Student: What is the target?

Tutor: A LolA family protein from Mesonia. The site spans beta strands, adjoining loops and helical residues.

Student: Here is the target sequence: MLKKTLFLILLCGFSGFSQQQLSTAETEKLKTELRQVVNSINSLTGDFTQIKSVEFMEDDVESSGKFFYQEPKQIKWKYEQPLAYSIRFLEDKILLSQQGNTQEVDANSNALLKQLSEFLSESITGKILESDAFTITYFKHNGTYSAQLNPNEKELKEVFSRIILHFEERYLINKIELIDPNEDTTIIELNNVKLNTSLEQNTFKTP

And the starting nanobody: EVQLVESGGGVVQPGGSLRLSCVASRIIIGLLDMAWYRQTPGNQRDWLATIYPEGITNYADSVKGRFTVSRDNAKNTVYLQMNSLRPEDTALYYCRDKLFGYWGQGTLVTVSS

A model of the two together, with the target as the first chain:
Amino acid sequence: MLKKTLFLILLCGFSGFSQQQLSTAETEKLKTELRQVVNSINSLTGDFTQIKSVEFMEDDVESSGKFFYQEPKQIKWKYEQPLAYSIRFLEDKILLSQQGNTQEVDANSNALLKQLSEFLSESITGKILESDAFTITYFKHNGTYSAQLNPNEKELKEVFSRIILHFEERYLINKIELIDPNEDTTIIELNNVKLNTSLEQNTFKTP
Amino acid sequence: EVQLVESGGGVVQPGGSLRLSCVASRIIIGLLDMAWYRQTPGNQRDWLATIYPEGITNYADSVKGRFTVSRDNAKNTVYLQMNSLRPEDTALYYCRDKLFGYWGQGTLVTVSS
């Protein structure tokens, strides 16, 4: 009696208040809004924080920096704390720069490197929501929306258990959760995001 | 295909040291969380250490202070320096790419007198 009553109260009271899956109609309305925003993105810039949590760690690993996106597919992920380095994803190449040295890799020489470049671009813009590689469920909580992406393919399932994208009021992504099969998590928060501002001409030509 | 190849395992006496290497191909280790695990027969793989793209490192309590993870981005290689080795460190040691989940084939470390 008490266990059943507590279980029912817990499910109804706590589960119903914390997160709610959208109905089919609500989902189609949200997807229409999201598609309009995704299609409007020519550039994004902002700040990021990144927190990695691994089983058995006493402390999480935190990093921060700035990101830059320019359509099509140009990304600069500039880490500033605790160490300075940058990663640039530029059409057919990936540039890792640290302490004045740059390592360049042909992104098309390896399918996984090409997927990484596309994954990052698609995740920060929201284009990943149009991908057939995932089964996507939409949720709402306290006036904001989220999408849970479950991979469909064996190779992706070996890397991700799920991905959770969170949307702010403009329907831009402000938080990305990456959960691996061992339940280790990476949480990326995007802050001060500027949509479609002009980028300096050398933004992607420099570390 | 992505490949991770561990080397540097061998037989060592208690209190000794070994340095393991994990050479990666077709993936840039500087973009990835790279980790070391070990496994004894009949048990799950135990996480030991992780090195992040930022250069930050983290260790399991059982190896903290004895093991050091590092990398050389120019050689696309991750290292595990193991000092003050004990018989209980005897295991098959693996490196792992944490984003795509690839594993190496492992290198055996035996600590015995």
């Amino acid at each position: 009696m008490l266990k059943k009553t507590l279980f029912l109260i817990l499910l109804c009271g706590f589960s119903g208040f914390s997160q709610q899956q959208l109905s089919t109609a609500e989902t189609e309305k949200l997807k229409t809004e999201l598609r309009q925003v995704v299609n409007s993105i020519n550039s994004l810039t902002g700040d990021f924080t990144q927190i990695k949590s691994v089983e058995f760690m006493e402390d999480d690993v935190e990093s921060s920096g700035k990101f830059f996106y320019q359509e099509p597919k140009q990304i600069k992920w500039k880490y500033e704390q605790p160490l300075a380095y940058s990663i640039r994803f530029l059409e057919d190449k990936i540039l890792l720069s640290q302490q004045g040295n740059t390592q360049e890799v042909d992104a098309n020489s390896n399918a996984l490197l090409k997927q990484l470049s596309e994954f990052l671009s698609e995740s920060i813009t929201g284009k990943i929501l149009e991908s057939d590689a995932f089964t996507i469920t939409y949720f709402k909580h306290n006036g904001t929306y989220s999408a849970q992406l479950n991979p469909n393919e064996k190779e992706l399932k070996e890397v991700f258990s799920r991905i959770i994208l969170h949307f702010e009021e403009r329907y831009l992504i402000n938080k990305i959760e990456l959960i691996d099969p061992n339940e280790d998590t990476t949480i990326i928060e995007l802050n001060n995001v500027k949509l479609n501002t002009s980028l300096e001409q050398n933004t992607f030509k420099t570390p | 295909e992505v490949q991770l190849v561990e080397s540097g395992g061998g037989v060592v006496q208690p209190g000794g040291s070994l340095r393991l290497s994990c050479v990666a191909s077709r993936i840039i280790i500087g973009l990835l969380d790279m980790a070391w695990y070990r496994q004894t027969p009949g048990n799950q793989r135990d996480w030991l250490a992780t090195i992040y793209p930022e250069g930050i490192t983290n260790y399991a309590d059982s190896v903290k202070g004895r093991f050091t993870v590092s990398r050389d981005n120019a050689k696309n290689t991750v290292y595990l320096q193991m000092n003050s080795l004990r018989p209980e460190d005897t295991a098959l040691y693996y490196c792992r790419d944490k984003l795509f989940g690839y594993w190496g084939q492992g290198t055996l470390v035996t600590v015995s007198s």

Tutor: Numbering is sequential along each chain, not an antibody scheme. All structures and binding effects here are a model's predictions, presumably reasonable but not measured.

Student: What does G30M+K98Y do? In the binder, Gly30 of CDR1 grazes target Leu96, and Lys98 of CDR3 forms a salt bridge with target Asp184.

Tutor: Predicted affinity falls, and the model cannot place the binder reliably. Losing the charge pair or crowding position 30 could be responsible.

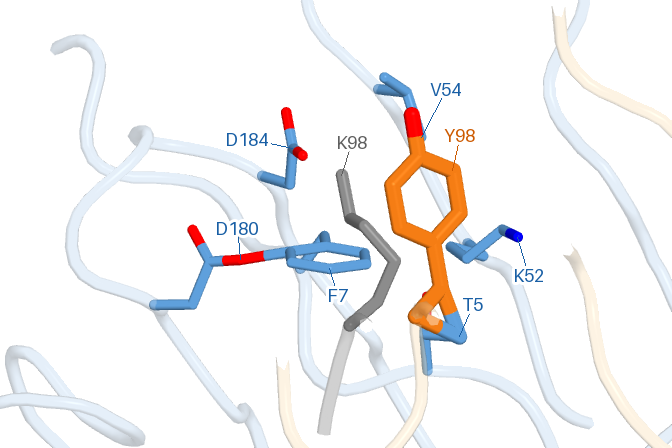
K98Y near target Lys52 and Asp184, with the old side chain gray, the new one orange and target residues blue. In every panel, a dashed line is a polar contact in that particular model; a bond that most other predictions lack is treated as absent in the text.

Student: And Y52D? This CDR2 tyrosine lies against target Lys52, Val54 and Val61.

Tutor: It scores below the starting design, with an uncertain pose. A short, charged aspartate probably suits those valines poorly.

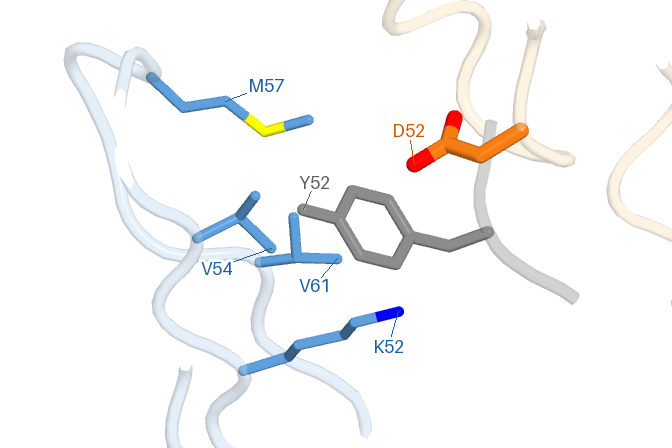
Y52D beside target Lys52, Val54 and Val61.

Student: What about E54L+F100M? Binder Glu54 pairs with target Lys52, hydrogen-bonds to Gln50, Ser63 and Tyr85, and touches Tyr79 and Pro82. Binder Phe100 meets target Leu112, Leu116 and Val159.

Tutor: Predicted binding is weaker, and no dependable pose emerges. Leucine cannot replace glutamate's polar bonds, though the methionine may share the blame.

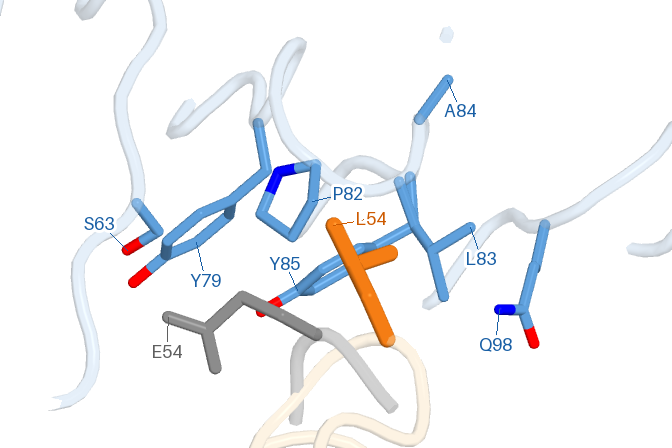
E54L laid onto the earlier design's pose, near target Ser63, Tyr79 and Tyr85.

Student: Suppose Y52L replaces that tyrosine against target Lys52, Val54 and Val61?

Tutor: Predicted affinity rises sharply, making this the best design so far. Leucine contacts target Met57 and Val61, while binder Thr50 reaches Met57 and Asn58 bonds to the Phe56 backbone. Some contacts with target Ser63 and Tyr85 go. A compact, nonpolar side chain probably lets CDR2 settle against the Met57 loop.

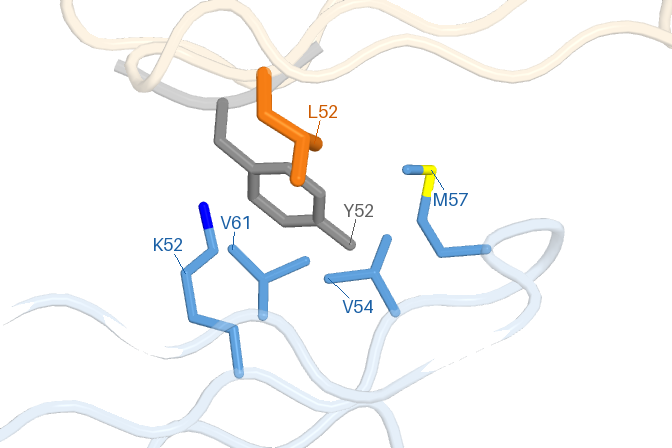
Y52L beside target Met57 and Val61.

Student: From there, L31G+K98V? Binder Leu31 rests on target Ile87 and Leu96, and Lys98 pairs with Asp184.

Tutor: This is predicted to be strongly deleterious, and the placement becomes unreliable. A hydrophobic contact and a charge are removed together, so either could matter.

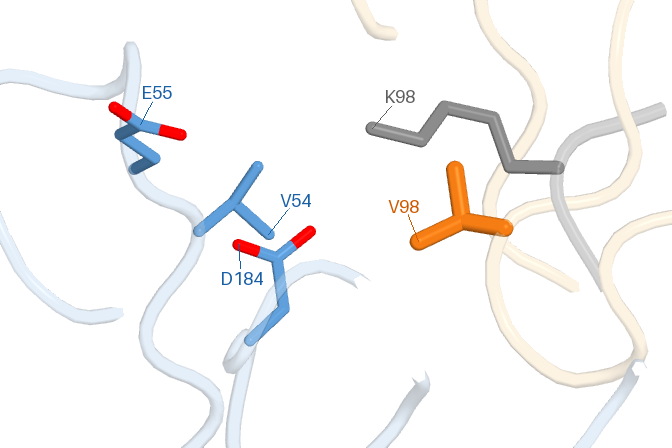
K98V near target Glu55 and Asp184.

Student: How about D33G? Asp33 in CDR1 makes a salt bridge with target Lys52.

Tutor: Predicted binding is much weaker. Glycine holds no lasting contact, and the binder shifts, gaining target Leu113 and Phe89 while Ile28 leaves Leu96 and Gln103. The bridge likely anchors the pose.

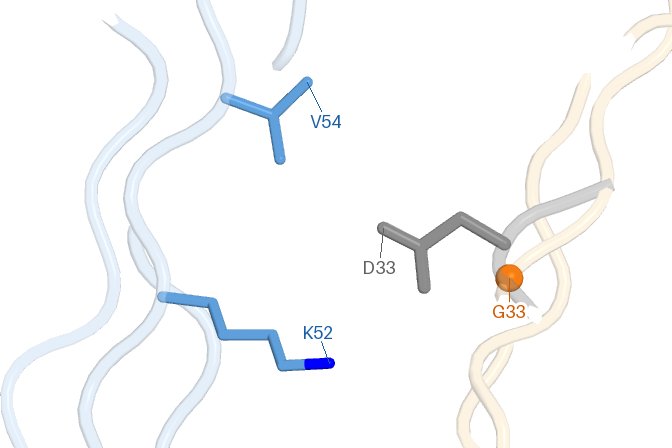
D33G beside target Lys52 and Val54.

Student: And I28L? This CDR1 isoleucine touches target Leu96, Gln103 and Val105.

Tutor: It is predicted to boost binding and joins Y52L in the best design so far. Leucine trades Leu96 for Glu104, keeping Gln103 and Val105. Branching farther from the backbone may fit this strand better.

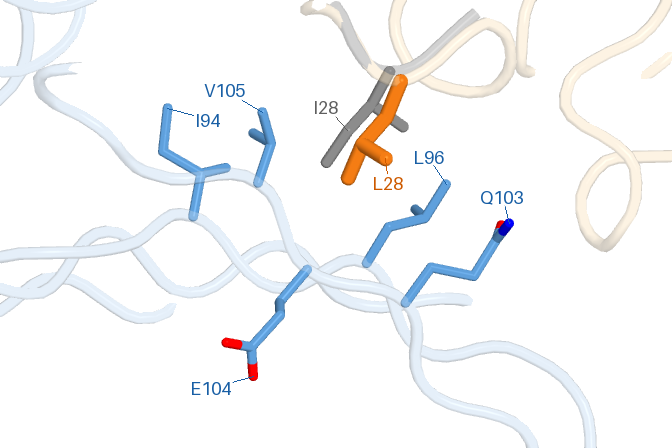
I28L along target Gln103, Glu104 and Val105.

Student: What of L31I, where the leucine sits on target Ile87 and Leu96?

Tutor: It is predicted to be neutral, so Leu31 stays. Isoleucine keeps both partners, and binder Leu28 picks up target Ile94. Either isomer seems to cover this greasy patch.

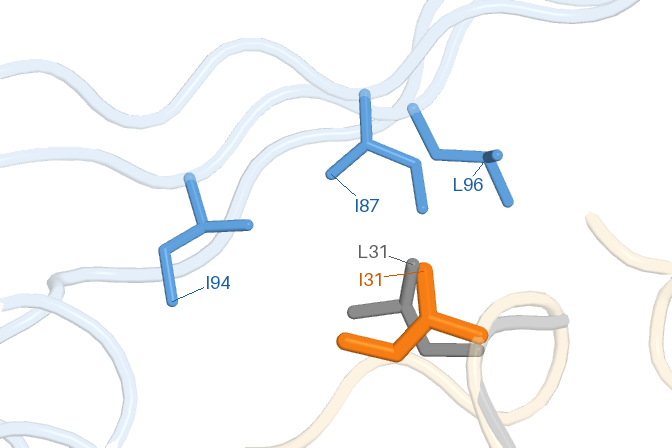
L31I beside target Ile87, Ile94 and Leu96.

Student: G30W changes the glycine that only brushes target Leu96. What happens?

Tutor: Predicted affinity falls steeply. Tryptophan reaches target Leu96, Ser97 and Gln98, but binder Leu28 loses Glu104, and framework Asn73 loses its hydrogen bonds to target Gln98 and Gln103. The bulky ring probably pushes its neighbors off the target.

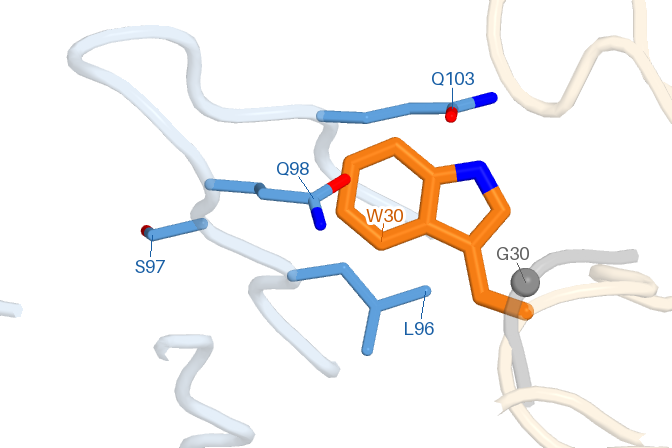
G30W by target Leu96, Ser97 and Gln98.

Student: And G30R+L52F? Gly30 skims target Leu96, and binder Leu52 lies on Met57 and Val61.

Tutor: That scores far below the best design so far, without a trustworthy pose. Both edits add bulk, and crowding at either position is plausible.

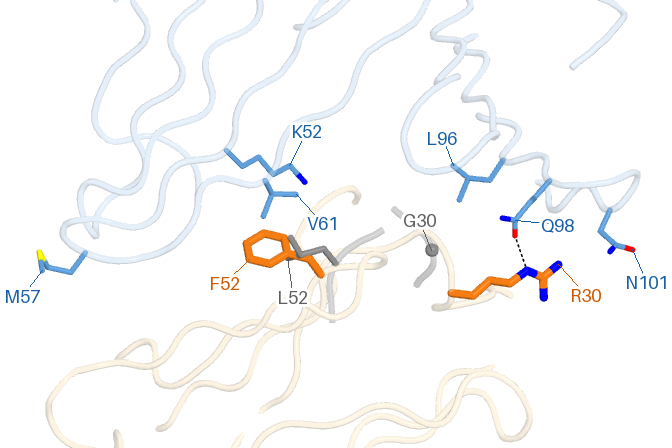
L52F and G30R near target Met57, Val61, Leu96 and Gln98.

Student: What about R26K+L31N? Arg26 in CDR1 lightly touches target Val105, Ser109, Asn110 and Leu113, while Leu31 covers Ile87 and Leu96.

Tutor: The pair is predicted to diminish binding greatly, leaving the pose unresolved. Polar asparagine on a hydrophobic patch is the likelier cause, but the lysine is never tested alone.

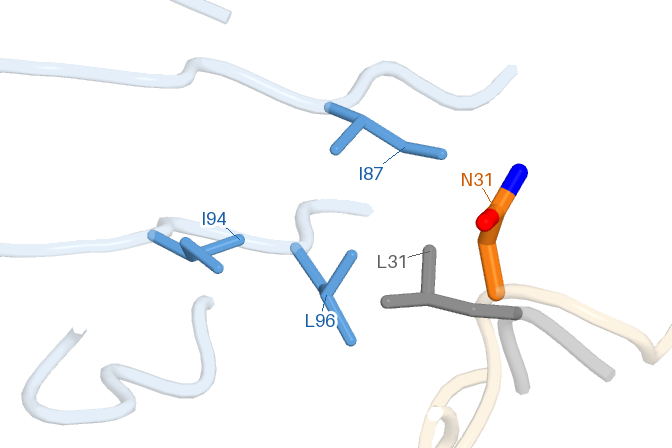
L31N near target Ile87 and Leu96.

Student: And N58S? Asn58 in CDR2 hydrogen-bonds to the backbone of target Phe56 and touches Met57.

Tutor: Predicted affinity is about unchanged, and Asn58 is retained. Serine makes the same contacts, so a small polar group appears sufficient.

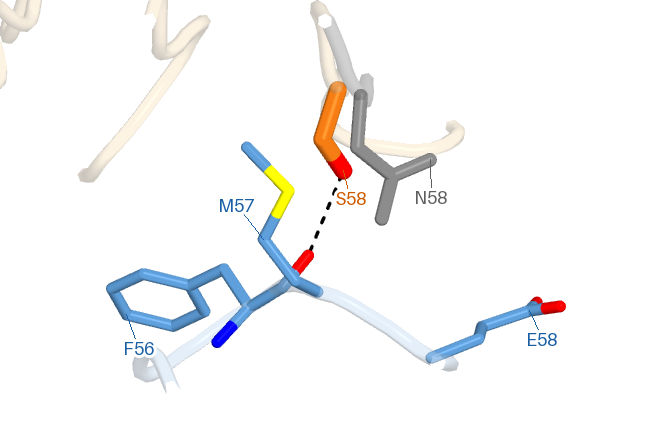
N58S beside target Phe56 and Met57.

Student: How does L28F fare, with that leucine along target Gln103, Glu104 and Val105?

Tutor: Predicted binding is far weaker. Phenylalanine reaches target Leu96, Leu113 and the Asn110 backbone, but the binder moves. Its Thr50 and Leu52 leave target Met57, and Glu54 loses its bridge to Lys52. Accommodating the ring apparently costs CDR2 its grip.

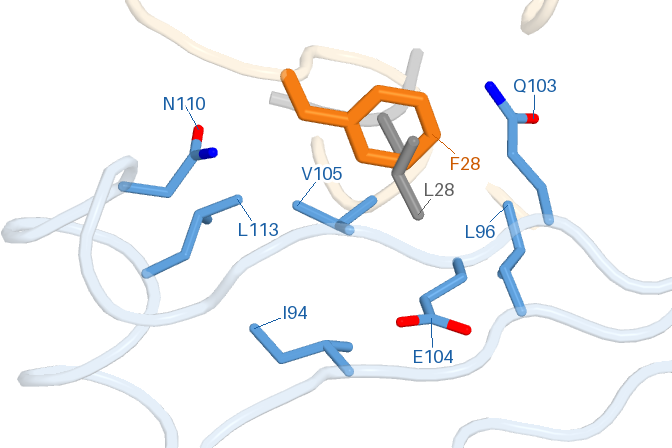
L28F among target Leu96, Val105, Asn110 and Leu113.

Student: What about T50I+I56V in CDR2? Thr50 touches target Met57, and Ile56 touches Met57 and Val61.

Tutor: Together they are predicted to be beneficial, and both enter the best design so far. Ile50 meets target Phe56, Val56 keeps both partners, and binder Lys98 gains a bridge to Glu55, although Asn73 loses its bond to Gln103. Better nonpolar packing around the loop may explain it, but neither edit can be credited alone.

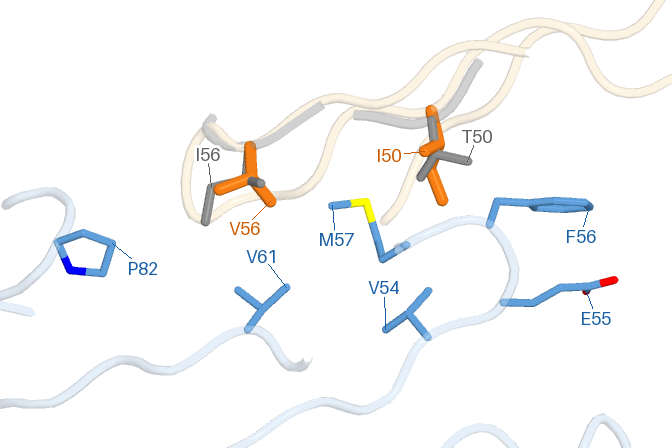
T50I and I56V around target Phe56, Met57 and Val61.

Student: And E54Y+L99W? Binder Glu54 bonds to target Gln50 and Lys52 and touches Val61. Leu99 in CDR3 just reaches Leu116 and Val159.

Tutor: Predicted affinity drops a long way. Tyrosine keeps Gln50 and Val61 and adds Tyr79, but cannot form the salt bridge. Tryptophan meets target Val159 and Phe160, while CDR1 loses contacts with Ser109 and Glu104. The missing charge, the added bulk or both may be at fault.

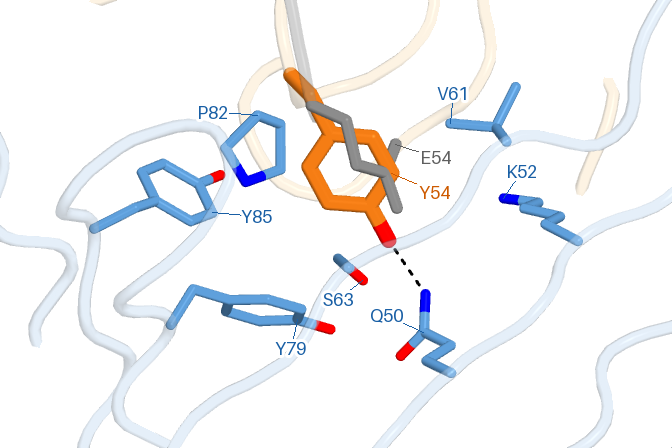
E54Y near target Gln50, Lys52 and Tyr79.

Student: What does L31S+F100L do? Binder Leu31 contacts target Ile87, and Phe100 contacts Leu112.

Tutor: It scores well below the best design so far, with no settled pose. Both edits shrink hydrophobic contacts, and their effects cannot be separated.

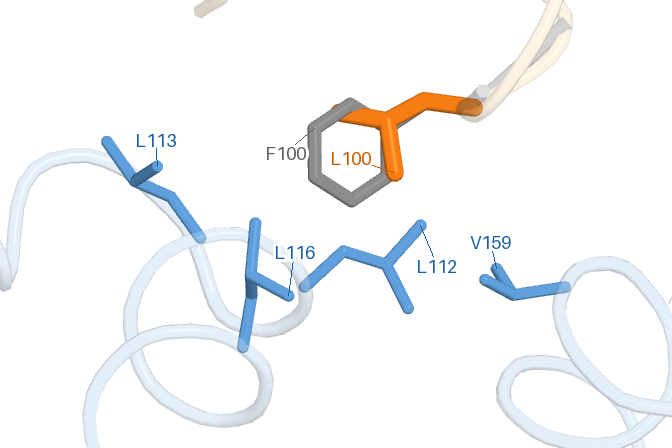
F100L laid onto the earlier design's pose, near target Leu112, Leu116 and Val159.

Student: Which design is best overall?

Tutor: The one carrying I28L+T50I+Y52L+I56V. Its predicted binding is far stronger than at the start, and its interface is confidently modelled. Its sequence is: EVQLVESGGGVVQPGGSLRLSCVASRILIGLLDMAWYRQTPGNQRDWLAIILPEGVTNYADSVKGRFTVSRDNAKNTVYLQMNSLRPEDTALYYCRDKLFGYWGQGTLVTVSS

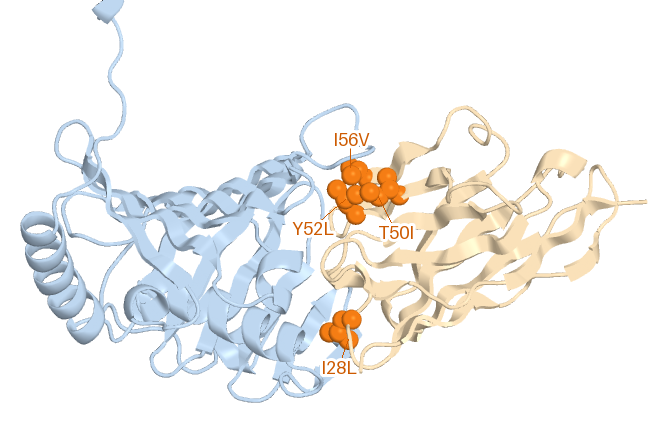
The final complex, with the target pale blue, the binder pale orange and changed side chains as orange spheres.

Student: So what does this target want from a binder?

Tutor: The predictions favor aliphatic side chains around target Phe56, Met57 and Val61: leucine at binder position 52 above all, with Ile50 and Val56 as a pair. Asparagine or serine at 58 can bond to that loop's backbone. Along the strands, they favor leucine at 28 and leucine or isoleucine at 31.

Target Lys52 appears to want acidic partners, clearly Asp33 and probably Glu54. Binder Lys98 near target acids and Phe100 on Leu112 look worth keeping, though they are only changed alongside other edits.

The predictions argue against aspartate at 52, large rings at 28 or 30 and, less certainly, tiny or polar residues at 31. A bigger side chain can make new contacts yet lower predicted affinity, apparently by displacing the ones that hold the binder in place.